A nanobody against a Gammaproteobacteria sulfotransferase family protein

Target, a sulfotransferase family protein from a Gammaproteobacteria bacterium: MVQHPTRIFLLSHMRAYSSLIGHILGSHPEIDGYYEMHISYQNNRDLIKQETVYSQQESFKSGSHFLFDKLLHNKYKLNLQQLELKQPRILVTLRSPEKTIKSIIHLFQKKEQQRLYANPQEATKYYIQRLQQLSEFCQINSQLYYYFDAELIRSNSTAMLATLTQWLQLESPLNDQYQLFSKTGKSGAGDSSKSIQRGKIVTSTNSYSNIEISDELLESAEQAYRKFRSIMIEQSIEERSVN

Starting binder, a 126-residue nanobody: QVQLVESGGGLVQAGGSLRLSCAVSGRTVSDLVLGWFRQAPGKEREFVATITGKNGKTLYADSVKGRFTISRDTAKNMVFLQMNSLKIEDTALYYCAVGDPGSWNRRDPNSADNYWGQGTQVTVSS

The target site combined helix residues (Gln81, Ile140, Trp167, Ile233), strand residues (Tyr146, Glu238, Glu239) and loops (Gln87, Asn141 to Leu144, Gln169, Ser236, Ile237). The nanobody, numbered sequentially along its chain, met it mainly through CDR2 and CDR3. Every structure here, and every gain or loss in binding, was computed rather than measured.

Variant 1. With p.Asp100Val and p.Arg107Lys in CDR3, binding was expected to decrease relative to the starting design. Arg107 had lain against the target's Gln81 and Leu144 and hydrogen-bonded to Asn141 and the Ile140 backbone. Lysine kept only Leu144, suggesting that charge alone could not replace arginine's broad guanidinium group. Position 100 only grazed target Gln169 either way.

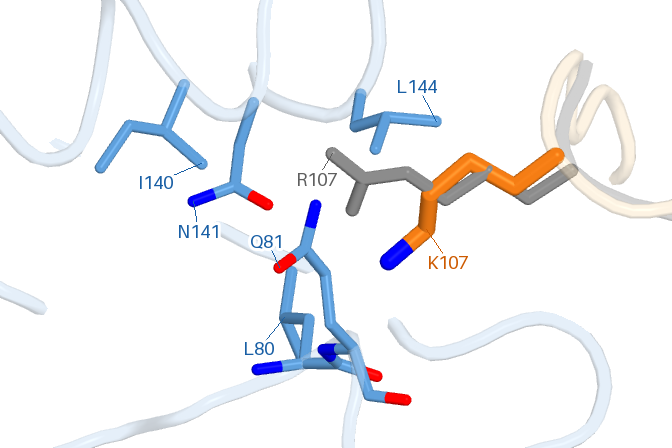
p.Arg107Lys beside target Gln81, Ile140, Asn141 and Leu144, with the old side chain gray, the new one orange and target residues blue. The close-ups each come from a single predicted structure, whose polar contacts are dashed; the text follows the consensus of the predictions, so the two can differ.

Variant 2. Grafting p.Lys57Ser (CDR2) and p.Asp113Thr (CDR3) onto the running best, still the starting design, greatly loosened its predicted grip. The variant could not be placed reliably. Lys57 had formed a salt bridge with target Glu239 and hydrogen bonds to Ser236 and the Ile233 and Ser236 backbones, a network probably beyond a short, neutral serine. Asp113 had hydrogen-bonded to target Gln87.

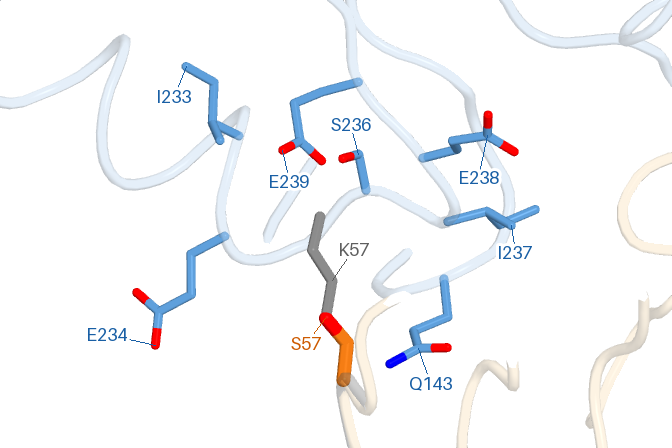
p.Lys57Ser, laid onto the earlier pose, near target Ile233, Ser236 and Glu239.

Variant 3. The modelled interaction suffered badly with p.Thr50Ile (CDR2) and p.Ser103Asp (CDR3), and no dependable binding mode emerged. Thr50 had only brushed target Gln143, while Ser103 had rested against Gln87. Those modest contacts did not explain so large a loss.

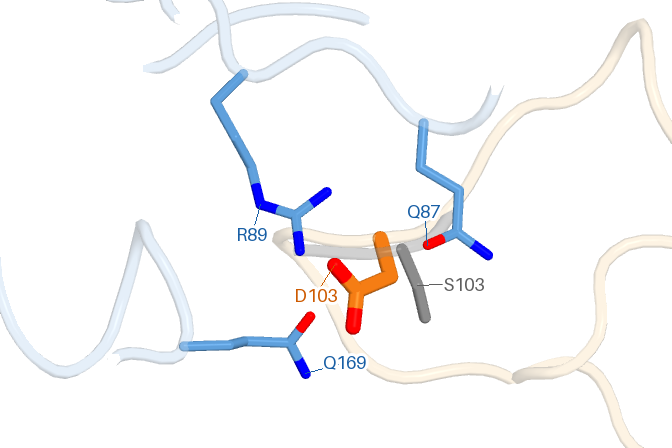
p.Ser103Asp, laid onto the earlier pose, near target Gln87, Arg89 and Gln169.

Variant 4. My read on p.Asn55Leu (CDR2) with p.Ser103Leu (CDR3) was a probable loss in predicted affinity. Leu103 reached target Gln169 and made a backbone hydrogen bond to Gln87, but Leu55 lost asparagine's faint contact with Ile237 to Glu239. The binder's Lys54 also lost its salt bridge to Glu238, and Gly102 its bond to Arg89, perhaps outweighing the additions.

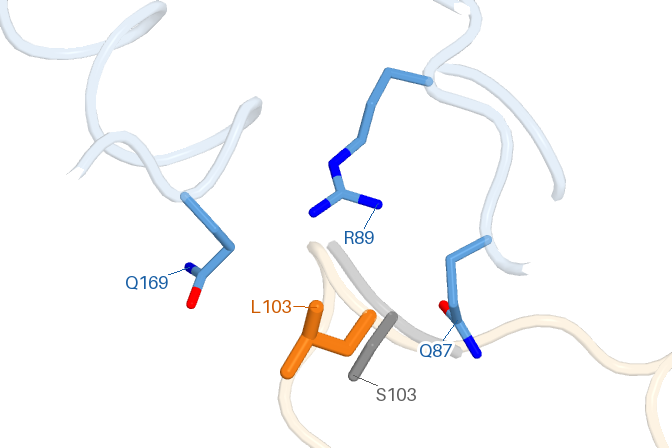
p.Ser103Leu near target Gln87, Arg89 and Gln169.

Variant 5. The CDR3 pair p.Pro101Val and p.Gly102Ala was predicted to be an improvement and became the running best. Backbone hydrogen bonds to target Tyr146 and Arg89 gave way to side-chain packing: Val101 met Tyr146, Ile237 and Glu238, and Ala102 met Gln169. The binder's Val33 and Trp104 also settled against Ile237. Added nonpolar contact plausibly compensated for those bonds and for the Lys54 salt bridge, which also disappeared.

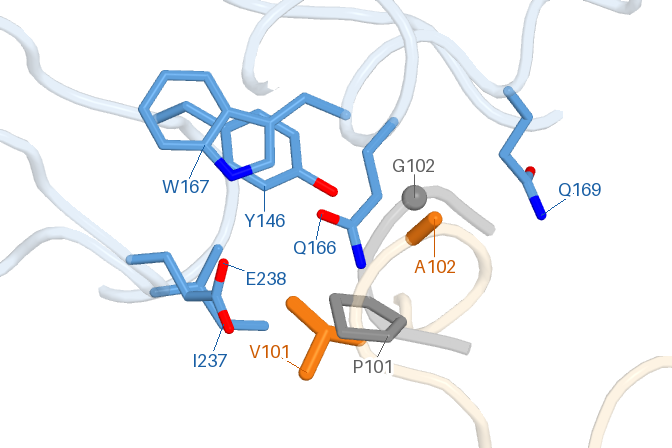
p.Pro101Val and p.Gly102Ala among target Tyr146, Gln169, Ile237 and Glu238.

Variant 6. With p.Thr50Ser (CDR2) and p.Arg106His (CDR3), binding was expected to increase, and both were carried forward. His106 stayed against target Leu144 without arginine's bonds to the Ile140 and Ser142 backbones, and Ser50 remained marginal. The binder's Thr58 replaced Lys57 in bonding to Gln143 through its backbone. Ser103 and Asn105 gained contact with Gln87 and Leu144 respectively, while Val33 and Trp104 left Ile237. The benefit may have come from this resettling.

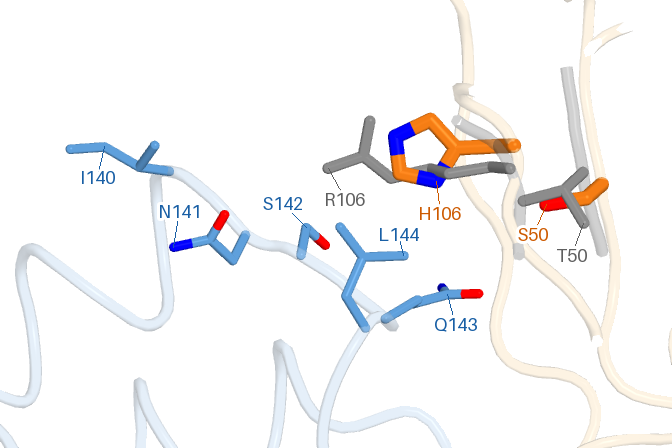
p.Arg106His and p.Thr50Ser beside the target stretch from Ile140 to Leu144.

Variant 7. Adding p.Ala102Val and p.Asn105Ala in CDR3 sharply weakened the predicted grip, leaving the binder's placement uncertain. Ala102 had touched target Gln169, and Asn105 had touched Leu144. Either added bulk at 102 or the shortened side chain at 105 could have unsettled the loop.

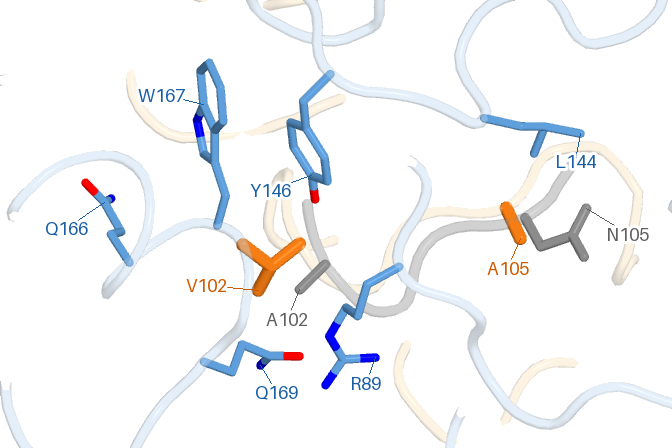
p.Ala102Val and p.Asn105Ala near target Leu144, Trp167 and Gln169.

Variant 8. The computed interaction suffered heavily under p.Lys54Tyr and p.Lys57Arg in CDR2, with no trustworthy complex. Tyrosine removed a positive charge near target Arg240, which should have eased repulsion. Arginine kept the charge at 57, but its wider head may not have fitted the backbone oxygens that lysine had engaged.

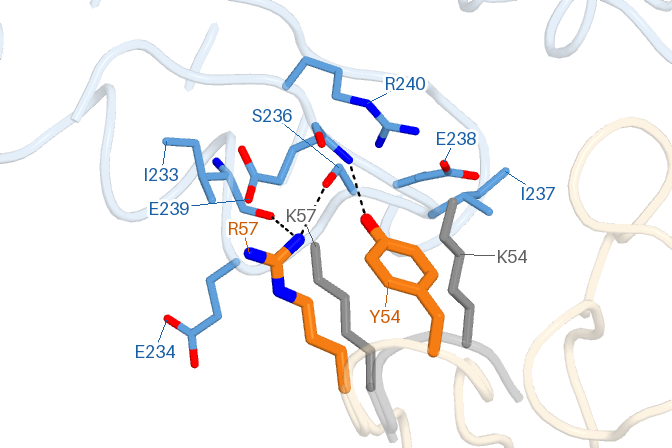
p.Lys54Tyr and p.Lys57Arg near target Ile233, Ser236, Glu239 and Arg240.

Variant 9. I read p.Lys57Ala (CDR2) with p.His106Tyr (CDR3) as a large drop in predicted affinity. No convincing arrangement was found. Alanine had no amine to offer target Ile233, Ser236 or Glu239, and tyrosine put a larger ring where histidine had met Leu144.

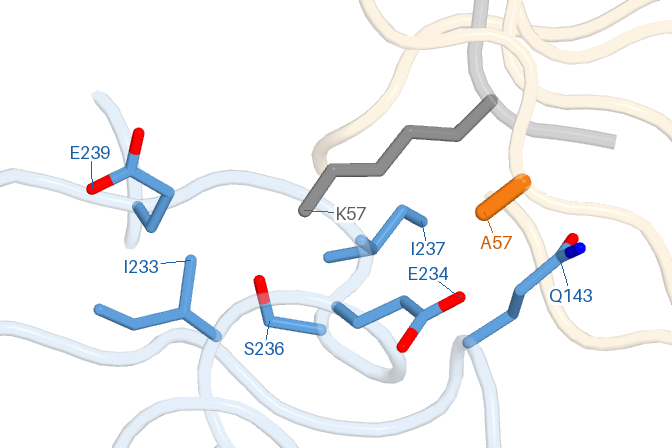
p.Lys57Ala near target Ile233, Ser236 and Glu239.

Variant 10. Combining p.Ser103Asn and p.Arg107Ile in CDR3 was likely a major setback, by prediction, and left the binding mode unresolved. Isoleucine could not supply Arg107's hydrogen bonds to target Ile140 and Asn141, a plausible cause, although Ser103's contact with Gln87 was also at stake.

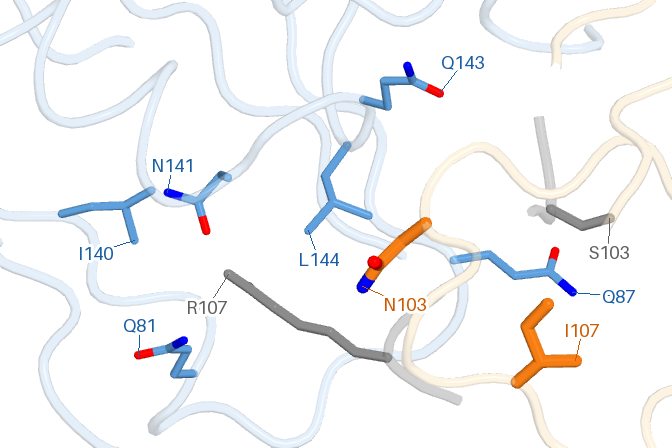
p.Arg107Ile and p.Ser103Asn, laid onto the earlier pose, near target Gln81, Gln87, Ile140 and Asn141.

Variant 11. With p.Lys57His and p.Leu59Thr in CDR2, binding was expected to fall steeply. The model settled on no reliable placement. Histidine, shorter and mostly neutral, seemed a poor partner for target Glu239, and threonine offered less nonpolar surface than Leu59 had laid against Gln143.

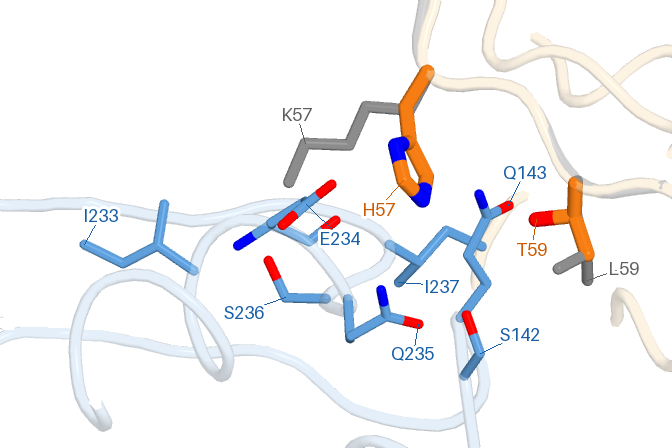
p.Lys57His and p.Leu59Thr, laid onto the earlier pose, near target Gln143, Ile233 and Ser236.

Variant 12. Grafting p.Ser103Trp and p.Arg107Lys into CDR3 loosened the modelled grip considerably. Trp103 added target Gln169 to the Gln87 contact, Trp104 regained Ile237, and Val101's backbone bonded to Tyr146. As in variant 1, however, Lys107 held only Leu144, strengthening the inference that arginine's hydrogen bonds mattered.

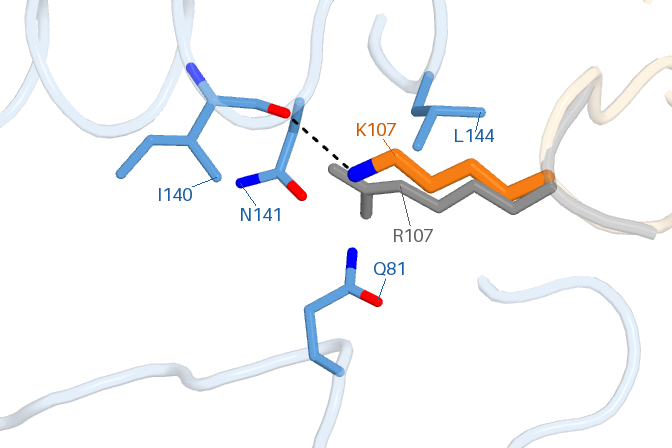
p.Arg107Lys beside target Gln81, Ile140, Asn141 and Leu144.

Variant 13. The predicted interaction deteriorated severely with p.Val33Leu (CDR1) and p.Asn105Arg (CDR3), and the complex became uncertain. Val33 had skimmed target Ile237, and Asn105 had leaned on Leu144. Both replacements were larger, so crowding was possible but unconfirmed.

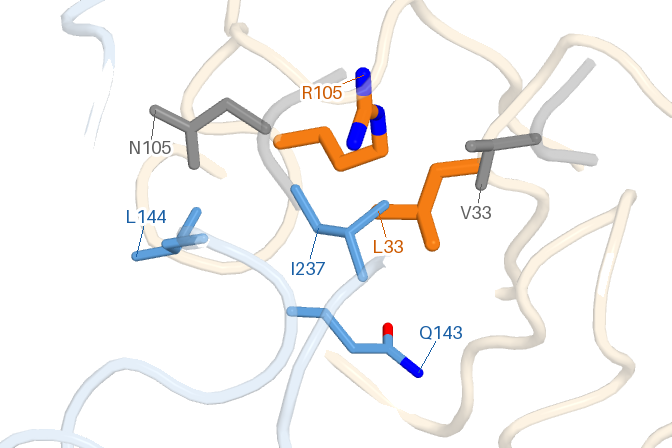
p.Val33Leu and p.Asn105Arg near target Gln143, Leu144 and Ile237.

Variant 14. My read on p.Asn55Leu and p.Leu59Val in CDR2 was a substantial loss of computed affinity. Val59 kept target Gln143 and added Ser142, while Leu55 again found no lasting partner. Thr58 lost its bond to Gln143 and Val101 left Tyr146, but Lys57, Trp104 and Ser111 gained contacts. This mixed exchange did not account for the size of the drop.

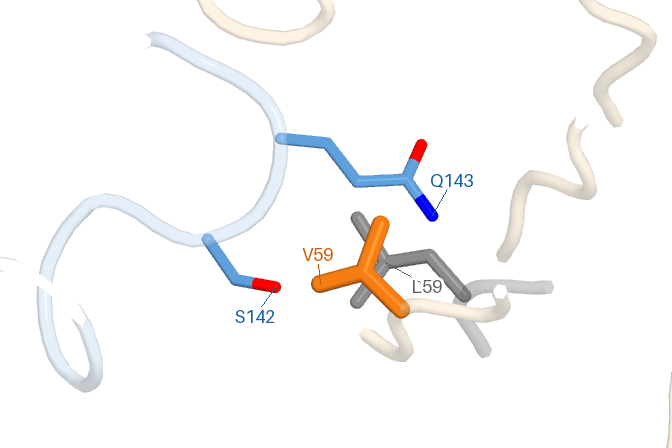
p.Leu59Val beside target Ser142 and Gln143.

Variant 15. The CDR3 pair p.Ala102Val and p.Ser111Arg was a predicted improvement and became the running best. Val102 kept target Gln169, reached Trp167 and bonded to Gln87 through its backbone. The long Arg111 also hydrogen-bonded to Gln87, where serine had made no stable contact. Trp104 returned to Ile237, while Val101 left Tyr146, Ser103 eased off Gln87 and Asn105 left Leu144. Valine could evidently fit at 102, so variant 7 may have suffered from losing Asn105 or lacking Arg111.

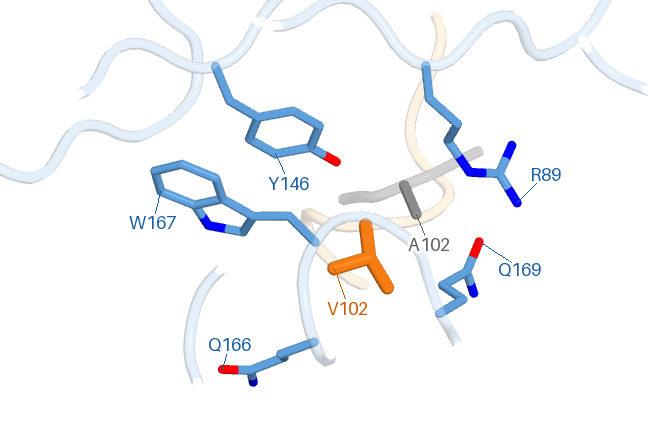
p.Ala102Val near target Tyr146, Trp167 and Gln169.

Variant 16. With p.Trp104Tyr and p.Arg111Tyr in CDR3, binding was expected to decrease markedly. Tyr104 still met target Ile237, and Tyr111 still bonded to Gln87. Elsewhere, Val102 lost its Gln87 bond and Leu59 left Gln143, while Val101 gained Tyr146 and Arg107 lay closer against Asn141. Keeping the same partners was apparently not enough.

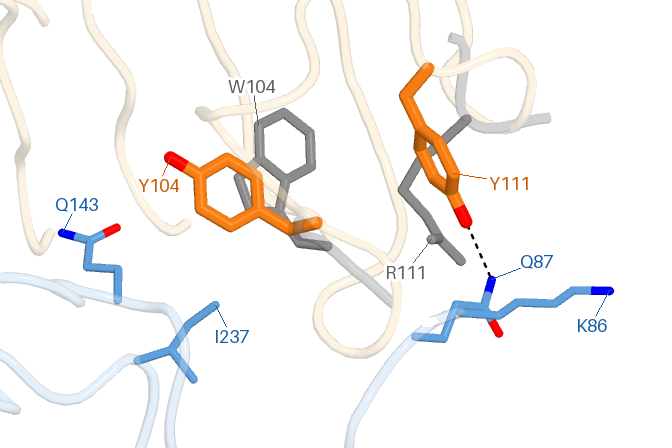
p.Trp104Tyr and p.Arg111Tyr near target Gln87, Gln143 and Ile237.

Variant 17. Introducing p.Ser50Ile (CDR2) and p.Ser103Thr (CDR3) greatly loosened the predicted grip. Ile50 pressed against target Gln143, which serine had only brushed, and Thr103 grazed Gln87 and Gln169. Despite new packing by Val33, Lys57 and Leu59, hydrogen bonds from Thr58 to Gln143 and from Val102 and Arg111 to Gln87 vanished. The branched side chains may have displaced their neighbors.

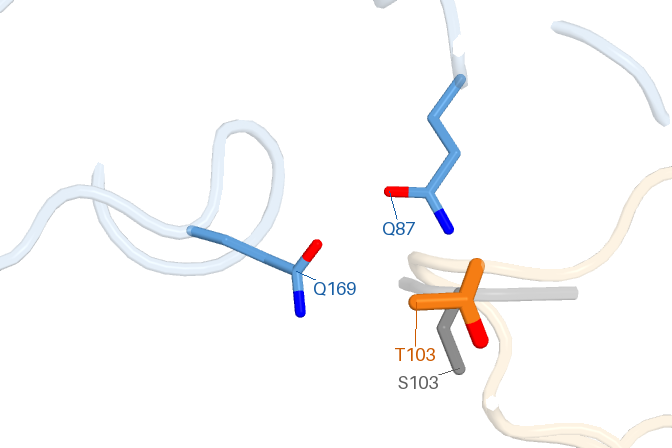
p.Ser103Thr near target Gln87 and Gln169.

Variant 15 was the best overall, with a confidently modelled interface and far better predicted binding than the start. It carried p.Thr50Ser, p.Pro101Val, p.Gly102Val, p.Arg106His and p.Ser111Arg.

Final binder: QVQLVESGGGLVQAGGSLRLSCAVSGRTVSDLVLGWFRQAPGKEREFVASITGKNGKTLYADSVKGRFTISRDTAKNMVFLQMNSLKIEDTALYYCAVGDVVSWNHRDPNRADNYWGQGTQVTVSS

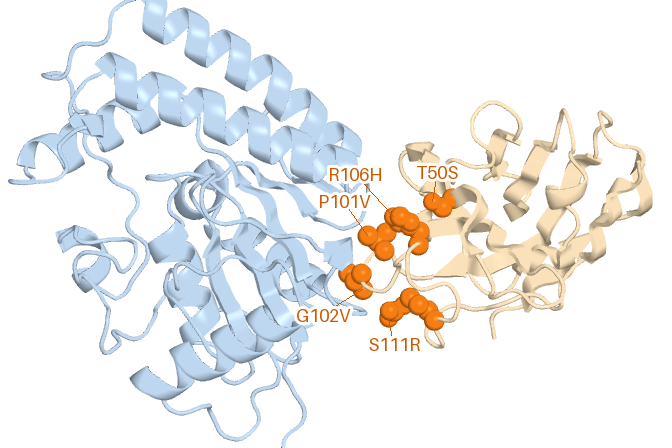
The final complex, with the target pale blue, the binder pale orange and side chains that differ from the start as orange spheres.

Because mutations came in pairs, single-position preferences remained inferences. The predictions favored two positively charged anchors on the binder: Lys57 for target Ile233, Ser236 and Glu239, and Arg107 for Gln81, Ile140, Asn141 and Leu144. They also favored nonpolar packing, with Val101 and Trp104 on Ile237, Val102 on Trp167 and Gln169, and Leu59 on Gln143. Hydrogen bonds completed the interface, from Arg111 and the Val102 backbone to Gln87, from the Thr58 backbone to Gln143, and, in the final model, from His106 to the Ser142 backbone alongside its Leu144 contact.

The predictions argued against replacing either anchor, even with the same charge, and against enlarging Ser103. They likewise disfavored every variant with isoleucine at 50, leucine at 55, a shorter side chain at 59 or a replacement for Asn105.